# Nanobody design against a Virgibacillus ComGF family protein

The target was a ComGF family competence protein from an unclassified Virgibacillus, and the sequence used may represent one domain of it. The binder was a 122-residue nanobody (VHH). All structures and binding effects described here came from computation, and none was measured in a laboratory.

Target sequence: MLKSISNQSDIHELSIQQFFQHLRNEVMQATDIRIVANKLLLESNGATVSFELYQELIRRQVNGLGHEIYVRGVKDFSLAPLSYGFQIIITSTEGDTFEKDIILYE

Starting nanobody: QVQLQESGGGSVQAGGSLKLSCAASGRTFSLYSMGWFRQAPGQDREFVATISSEGLKTYADSVKGRFTISRDNAKNTGYLQMNSLKPEDTAVYYCAAFDGIIVRNPSRVDYWGQGTQVTVSS

Co-folded model of the target and the binder:
Amino acid sequence: MLKSISNQSDIHELSIQQFFQHLRNEVMQATDIRIVANKLLLESNGATVSFELYQELIRRQVNGLGHEIYVRGVKDFSLAPLSYGFQIIITSTEGDTFEKDIILYE
Amino acid sequence: QVQLQESGGGSVQAGGSLKLSCAASGRTFSLYSMGWFRQAPGQDREFVATISSEGLKTYADSVKGRFTISRDNAKNTGYLQMNSLKPEDTAVYYCAAFDGIIVRNPSRVDYWGQGTQVTVSS
Repeated sequence: MLKSISNQSDIHELSIQQFFQHLRNEVMQATDIRIVANKLLLESNGATVSFELYQELIRRQVNGLGHEIYVRGVKDFSLAPLSYGFQIIITSTEGDTFEKDIILYE
Repeated sequence: QVQLQESGGGSVQAGGSLKLSCAASGRTFSLYSMGWFRQAPGQDREFVATISSEGLKTYADSVKGRFTISRDNAKNTGYLQMNSLKPEDTAVYYCAAFDGIIVRNPSRVDYWGQGTQVTVSS
């Protein structure tokens, strides 16, 4: 069964905002934060959690396993280090961009 | 491939100061984050401070307010200024380089130096 897509711009915004909120929560609990090969890697509770663009999906894995989908319809998932944290830029397949700065300053 | 060499270790009385240096050679130092870790006898290597390639600094709670990490990319050198030293700061201090924003787990460090001894007597 294929996922029904209606009001796709609204659905993308909601799912992307939920992803940003979830990601911020996971990042704040992580001991180590790395960007490697366009993946965000977080060390949390003895495990490596990753977020990556896989095909047109942002997926989460734990220790390289699993296929937990957080965002659909993603063309680009960009991660850039900043002097106070890092920036996430998501470009949807519809061409919309969504940005979030994750602040890690102590 | 990055090569790291620490210097500046030594013996000091409690309350004193030392400044450690880490000279890097090989690939461009500015592309890597760096840090300082330490290992006391019979203990695991532990996180002290990190500074990302973009300048984000983190510190272990035990050293906050007393230690300052810095880097000079033009000289391919990192530094750890250690003030108000305590006997529990006695350890071998290791320079670290890694590809990441924050690395506190020693198993995630990409390159290590050989270490420099710091001894703080009471």

Residues are numbered sequentially along each chain, without an antibody numbering scheme. The site comprised target strand residues T31 to I35, E43, P81 and F86, together with loop residues A30, L82 to G85 and L104 to E106.

In the starting model, the binder's CDR3 ran alongside the target strand around I33, with binder I101 and I102 forming backbone hydrogen bonds to that residue. CDR2 covered target P81, L82, Y84 and L104, and the binder's framework residue K64 formed a salt bridge with target E106. Each variant was made from, and compared with, the best design at the time, called the parent.

## 1. Positions 100 and 104

The first variant combined G to F at position 100 with R to K at position 104, and its predicted interaction with the target was greatly weakened. It could not be placed reliably on the target and was dropped.

In the parent, binder G100 only grazed target I33 and R34. Binder R104 hydrogen-bonded to target T31 and D32 and formed a salt bridge with E106. A phenyl ring may not fit where glycine sat, and lysine offers fewer hydrogen-bond donors than arginine, but the two effects could not be separated.

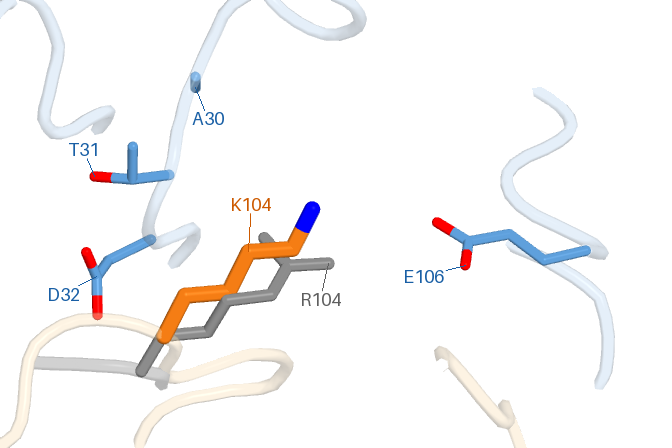
R to K at position 104 near target A30, T31, D32 and E106, with the old side chain in gray, the new one in orange and target residues in blue. Here and below, any dashes link polar atoms that lie close in one sampled model; a bond that most other predictions lack is treated as absent in the text.

## 2. Position 54

Replacing E with D at position 54, in CDR2, presumably made the binder inferior to the parent in predicted binding. Glutamate had rested against target P81 and L82, whereas aspartate reached only P81. Binder V103 also lost contact with target R34. Since the charge was unchanged, the shorter reach was the likely cost, and E54 stayed.

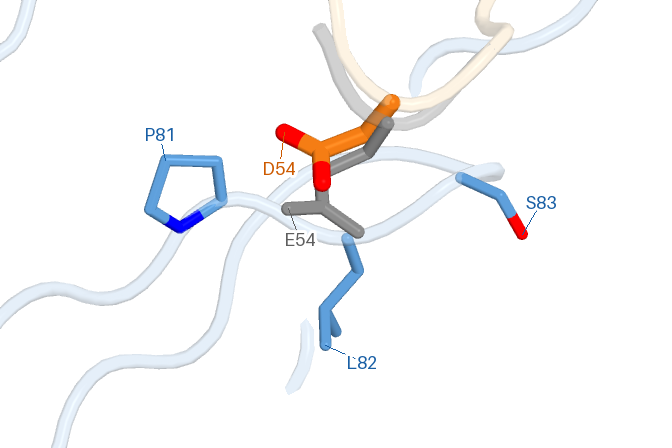
E to D at position 54, with target P81, L82 and S83.

## 3. Position 58

With T to H at position 58, predicted binding strength seemed level with the parent's. Threonine had touched target E106. Histidine kept that contact, leaned on target L104 and hydrogen-bonded to its backbone, while binder Y59 gained a backbone hydrogen bond to E106. These additions brought no evident benefit, and the replacement was not kept.

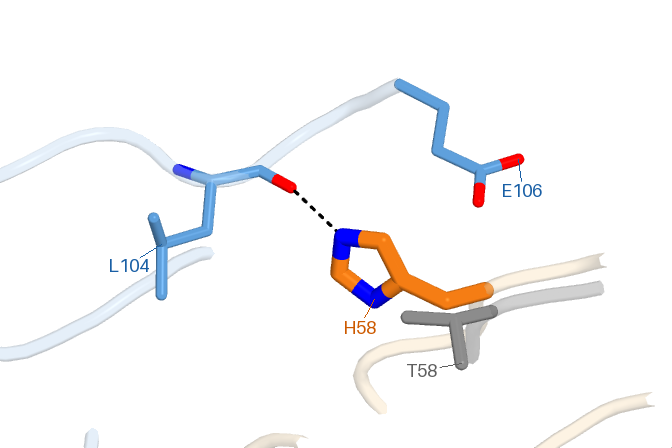
T to H at position 58, with target L104 and E106.

## 4. Position 100

In the variant with G to S at position 100, the modelled interaction was weakened. Serine pressed against target R34, which glycine had only brushed, and the neighboring CDR3 contacts rearranged. Binder V103 left R34, and binder R104 exchanged its hydrogen bonds to target T31 and D32 for a different pair, to the backbones of A30 and T31. Binder R108 gained contact with D32. Even a small side chain appeared to shift the loop, so glycine was retained.

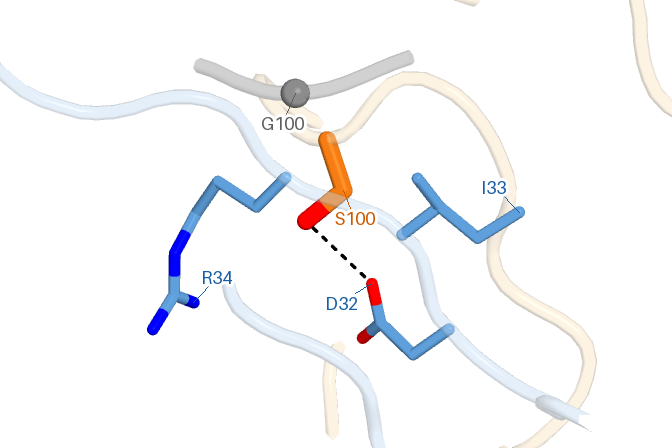
G to S at position 100, with target D32, I33 and R34.

## 5. Positions 56 and 59

L to F at position 56, together with Y to F at position 59, left the binder on par with the parent in predicted binding. Binder F56 kept leucine's contacts with target Y84 and L104 and added S83. Position 59 stayed at the fringe of target E106, and binder I102 gained contact with target I33. The larger footprint gave no net advantage, and neither replacement was carried forward.

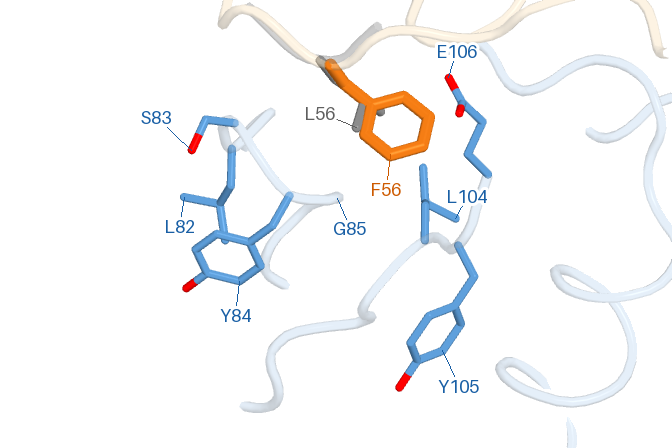
L to F at position 56, with target L82 to G85 and L104 to E106.

## 6. Position 101

For I to L at position 101, computed binding strength was higher than for the parent. Leucine preserved the backbone hydrogen bond to target I33 and the hydrophobic contacts with I33, I35 and F86, and it also reached P81. Elsewhere, binder Y59 gained a backbone hydrogen bond to target E106 and binder R104 bonded to the backbone of A30, while binder V103 lost R34.

Leucine is the same size as isoleucine but branches farther from the backbone, which probably let it fill this nonpolar pocket better. This variant became the parent.

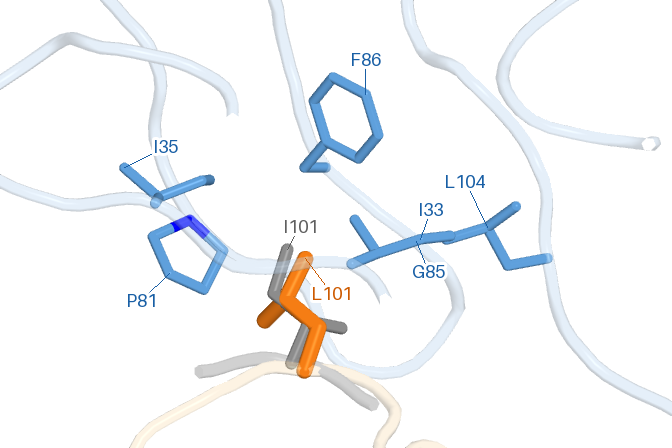
I to L at position 101, with target I33, I35, P81, G85, F86 and L104.

## 7. Position 102

The replacement of I with P at position 102 severely weakened the predicted interaction, and no dependable binding mode emerged. Binder I102 had lain against target I33 and L104 and shared a backbone hydrogen bond with I33. Proline lacks an amide hydrogen and restricts the backbone, so it probably disrupted the pairing with the target strand. It was discarded.

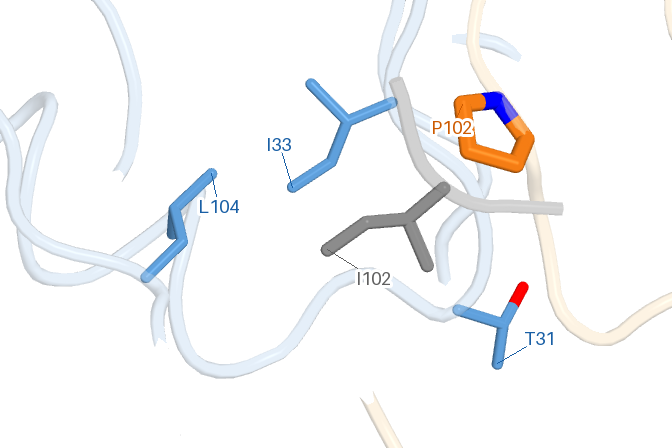
I to P at position 102, laid onto the parent's pose, with target T31, I33 and L104.

## 8. Positions 56 and 105

L to Y at position 56 and N to P at position 105 together made the binder far inferior in predicted binding, with its placement left uncertain. Binder L56 had nestled against target Y84, L104 and Y105, and the backbone of binder N105 had hydrogen-bonded to target D32. Proline could have removed that bond, or tyrosine could have crowded the leucine's site. Neither cause was isolated, and the parent stood.

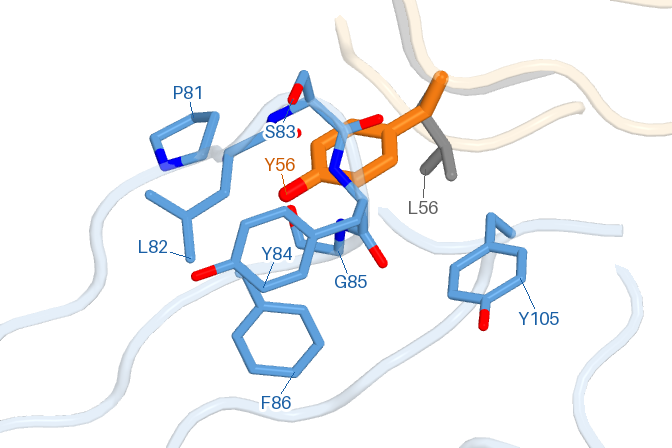
L to Y at position 56, laid onto the parent's pose, with target P81 to F86 and Y105.

## 9. Position 57

With K to Y at position 57, expected binding strength was lower than for the parent. Lysine had lightly touched target Y105 and E106, while tyrosine made no lasting contact. The backbone hydrogen bond from binder Y59 to E106 also disappeared. A positive charge near that acidic residue may have helped, although such slight contacts gave little to go on. K57 was kept.

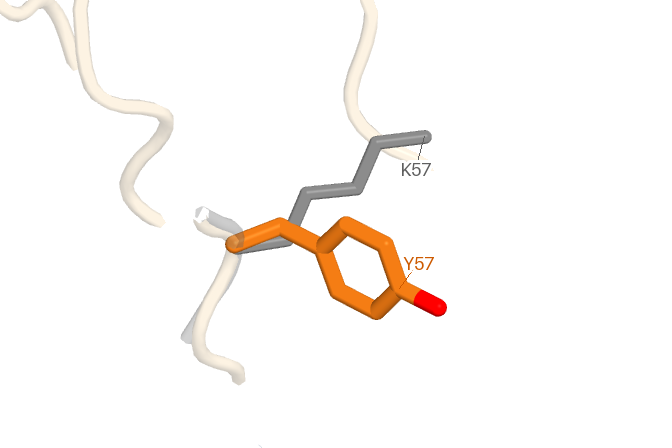
K to Y at position 57, with no target residue near enough to be drawn.

## 10. Positions 56 and 108

In the variant with L to D at position 56 and R to A at position 108, the predicted interaction was sharply weakened. No trustworthy complex was obtained, and the pair was dropped.

Aspartate put a charge where leucine had met target Y84, L104 and Y105, a plausible penalty on a largely nonpolar surface. Alanine removed binder R108's salt bridge with target E43 and hydrogen bond to T48, along with its close approach to the like-charged R34. The result could not be assigned to either replacement.

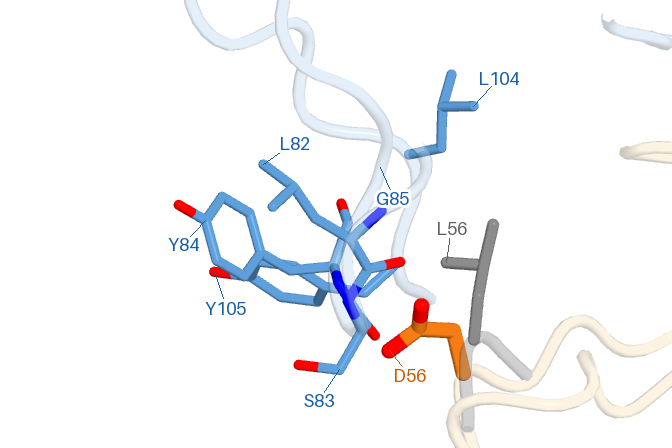
L to D at position 56, laid onto the parent's pose, with target L82 to G85, L104 and Y105.

## 11. Position 102

Replacing I with Y at position 102 left the binder far inferior to the parent in modelled binding. Tyrosine kept isoleucine's contacts with target I33 and L104, including the backbone bond, spread onto T31 and D32, and hydrogen-bonded to the backbone of A30.

The losses were more distant. Binder E54 left target L82, binder Y59 traded its hydrogen bond to E106 for simple contact, and binder K64 lost its salt bridge. The bulky ring may have altered how the whole nanobody sat, and it was not kept.

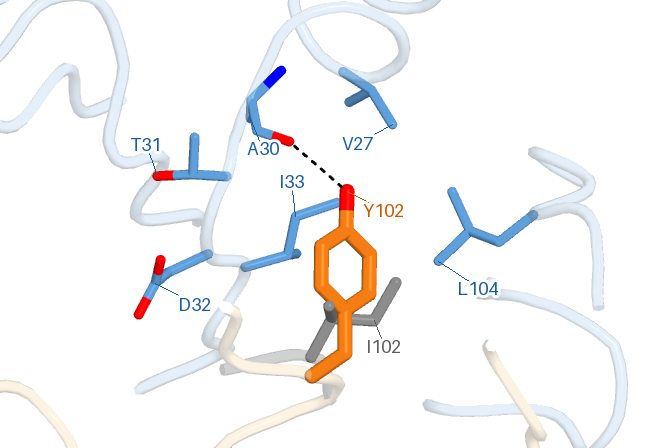
I to Y at position 102, with target V27, A30 to I33 and L104.

## 12. Position 56

For L to F at position 56 on its own, predicted binding strength was far lower than for the parent. Leucine's fit against target Y84, L104 and Y105 gave way to an unreliable placement, so L56 stayed.

The same replacement had been tolerated in variant 5, where the binder carried F59 and I101. Its effect apparently depended on the surrounding sequence, in a way the contacts did not explain.

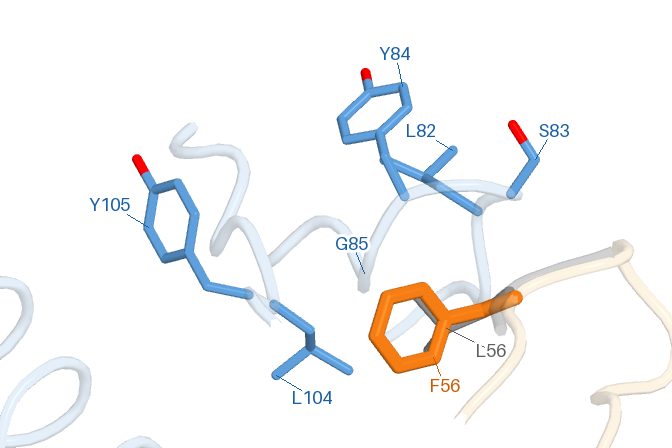
L to F at position 56, with target L82 to G85, L104 and Y105.

## 13. Positions 53 and 103

With S to A at position 53 and V to I at position 103, the predicted interaction was strengthened. Position 53, in CDR2, had no persistent target contact before or after. In CDR3, valine had only skimmed target T31 and D32, whereas isoleucine settled against D32 and R34. Binder R108 also gained contact with R34.

Isoleucine's extra carbon offered the more visible explanation, but an indirect effect of alanine could not be excluded. Both replacements passed into the new parent.

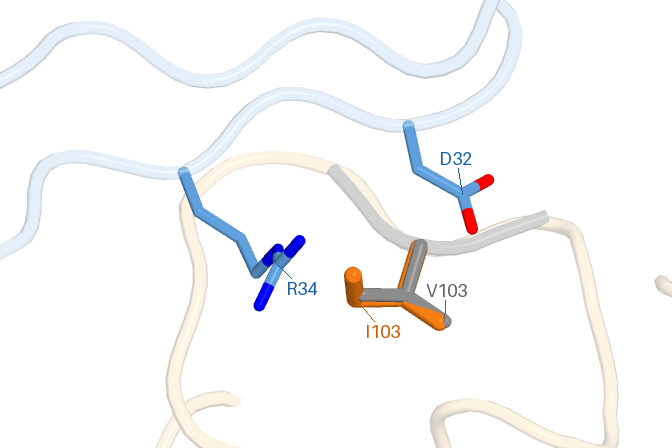
V to I at position 103, with target D32 and R34.

## 14. Position 108

R to G at position 108 made the binder superior to the parent in predicted binding. Arginine had formed a salt bridge with target E43 and a hydrogen bond to T48, but it also lay against the positively charged R34. Glycine gave up all of this and only brushed target D32. Meanwhile, binder N105 gained a hydrogen bond to T31 and closer contact with D32.

Relief of charge repulsion, or extra backbone freedom, may have outweighed the lost salt bridge. This also made the loss of arginine's side chain a less likely explanation for variant 10. G108 was carried forward.

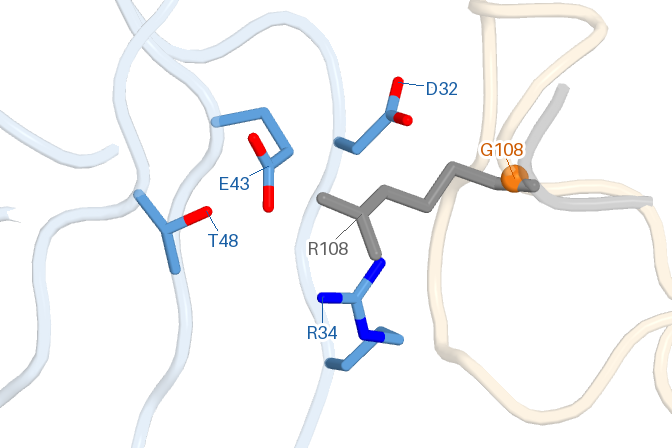
R to G at position 108, with target D32, R34, E43 and T48.

## 15. Position 102

Computed binding strength for I to F at position 102 was far below the parent's. Phenylalanine kept the backbone bond to target I33 and the contact with L104, and added contacts with T31, D32 and I33. However, binder I103 lost target R34, and binder N105 no longer rested against D32. As with tyrosine, an aromatic ring seemed to gain local contact by displacing other parts of the binder. I102 remained.

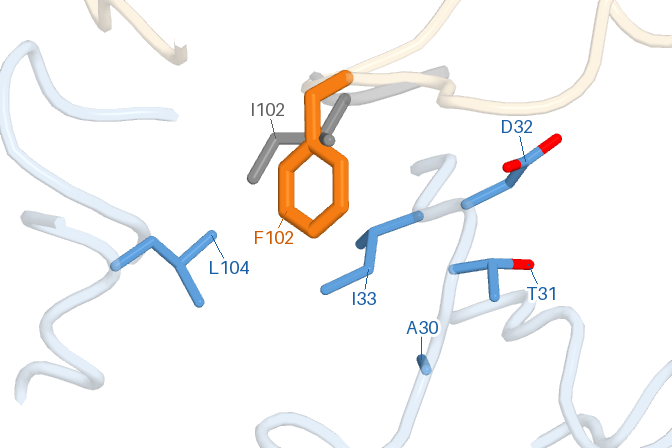
I to F at position 102, with target A30 to I33 and L104.

## 16. Position 100

When G to S at position 100 was made in the current parent, the predicted interaction was greatly weakened. In place of glycine's faint contacts with target I33 and R34, serine hydrogen-bonded to D32. Binder I103 lost R34, and binder R104 lost its hydrogen bonds to T31 and D32. These losses mirrored variant 4, supporting the inference that the loop needed glycine here. The parent was retained.

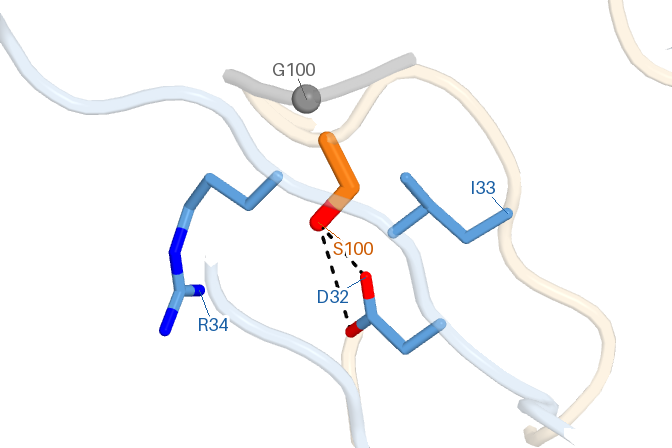
G to S at position 100, with target D32, I33 and R34.

## 17. Positions 58 and 59

T to A at position 58 with Y to M at position 59 left the binder on par with the parent in expected binding. Both original residues had only grazed target E106. Methionine did the same, and alanine made no consistent contact. These peripheral side chains seemed to contribute little, and neither replacement was adopted.

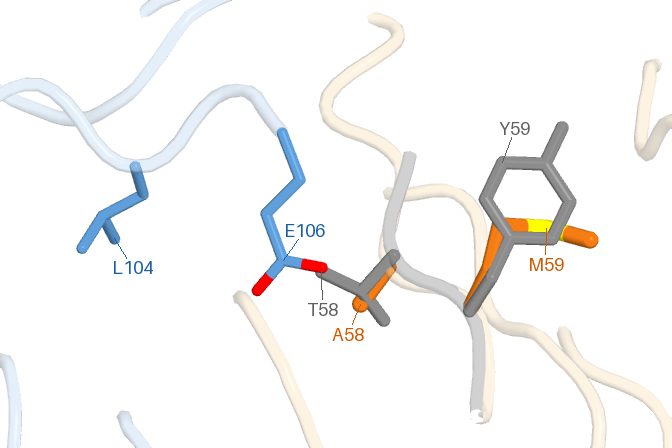
T to A at position 58 and Y to M at position 59, with target L104 and E106.

## 18. Positions 56 and 99

For L to V at position 56 with D to W at position 99, predicted binding strength was much lower than for the parent. Valine retained leucine's contacts with target S83, Y84 and L104. At position 99, aspartate had lightly touched target R34, and tryptophan formed a backbone hydrogen bond to it.

The contacts did not account for the decline. A looser fit from valine, tryptophan's bulk and the loss of a negative charge near R34 were all possible causes. The pair was dropped.

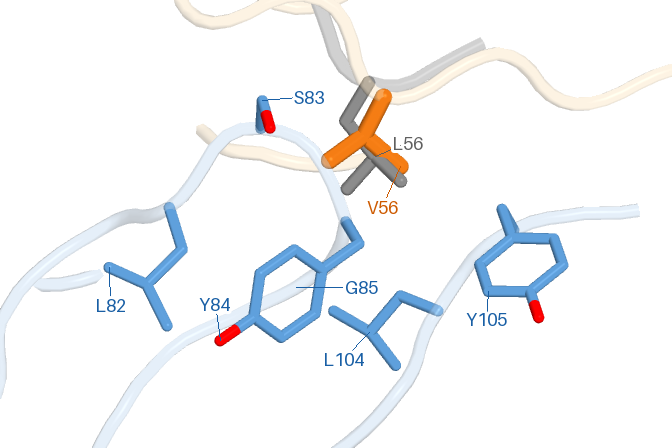
L to V at position 56, with target L82 to G85, L104 and Y105.

## The final design and what the target favors

The best design was variant 14, which carried S to A at position 53, I to L at position 101, V to I at position 103 and R to G at position 108. Its predicted binding was far better than that of the starting nanobody, and its interface was modelled with confidence.

Final nanobody: QVQLQESGGGSVQAGGSLKLSCAASGRTFSLYSMGWFRQAPGQDREFVATISAEGLKTYADSVKGRFTISRDNAKNTGYLQMNSLKPEDTAVYYCAAFDGLIIRNPSGVDYWGQGTQVTVSS

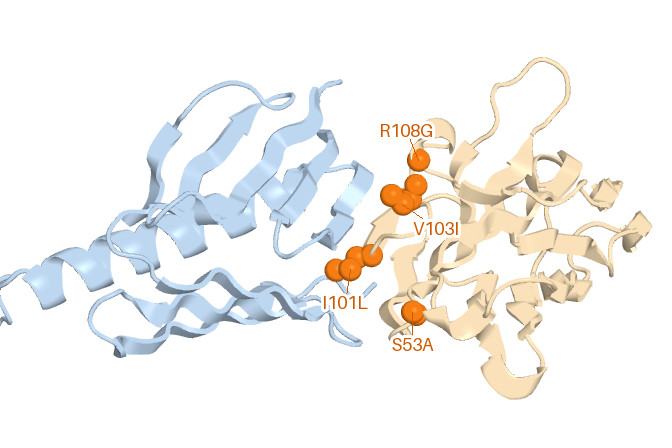
The final complex, with the target in pale blue, the binder in pale orange and side chains that differ from the start as orange spheres.

The predictions favored an interface built on CDR3 pairing with the target strand, through backbone bonds from binder positions 101 and 102 to target I33. Leucine suited position 101, among target I33, I35, P81 and F86. Isoleucine suited position 102, against target L104, and also position 103, against D32 and R34, although the latter was introduced only alongside A53. Binder R104 and N105 supplied hydrogen bonds along target A30 to D32. Glycine was preferred at position 100, and over arginine at position 108.

Outside CDR3, the models favored glutamate's reach at position 54, toward target P81 and L82, and lysine over tyrosine at position 57. Leucine was the safest choice at position 56, against target S83, Y84 and L104. Binder K64 kept its salt bridge with target E106, while positions 58 and 59 tolerated change without gain.

The predictions argued against proline or aromatic rings at position 102, even a small side chain at position 100, and probably a positive charge close to target R34. Added contacts alone were a poor guide, since several replacements that touched more of the target cost interactions elsewhere and lowered predicted binding.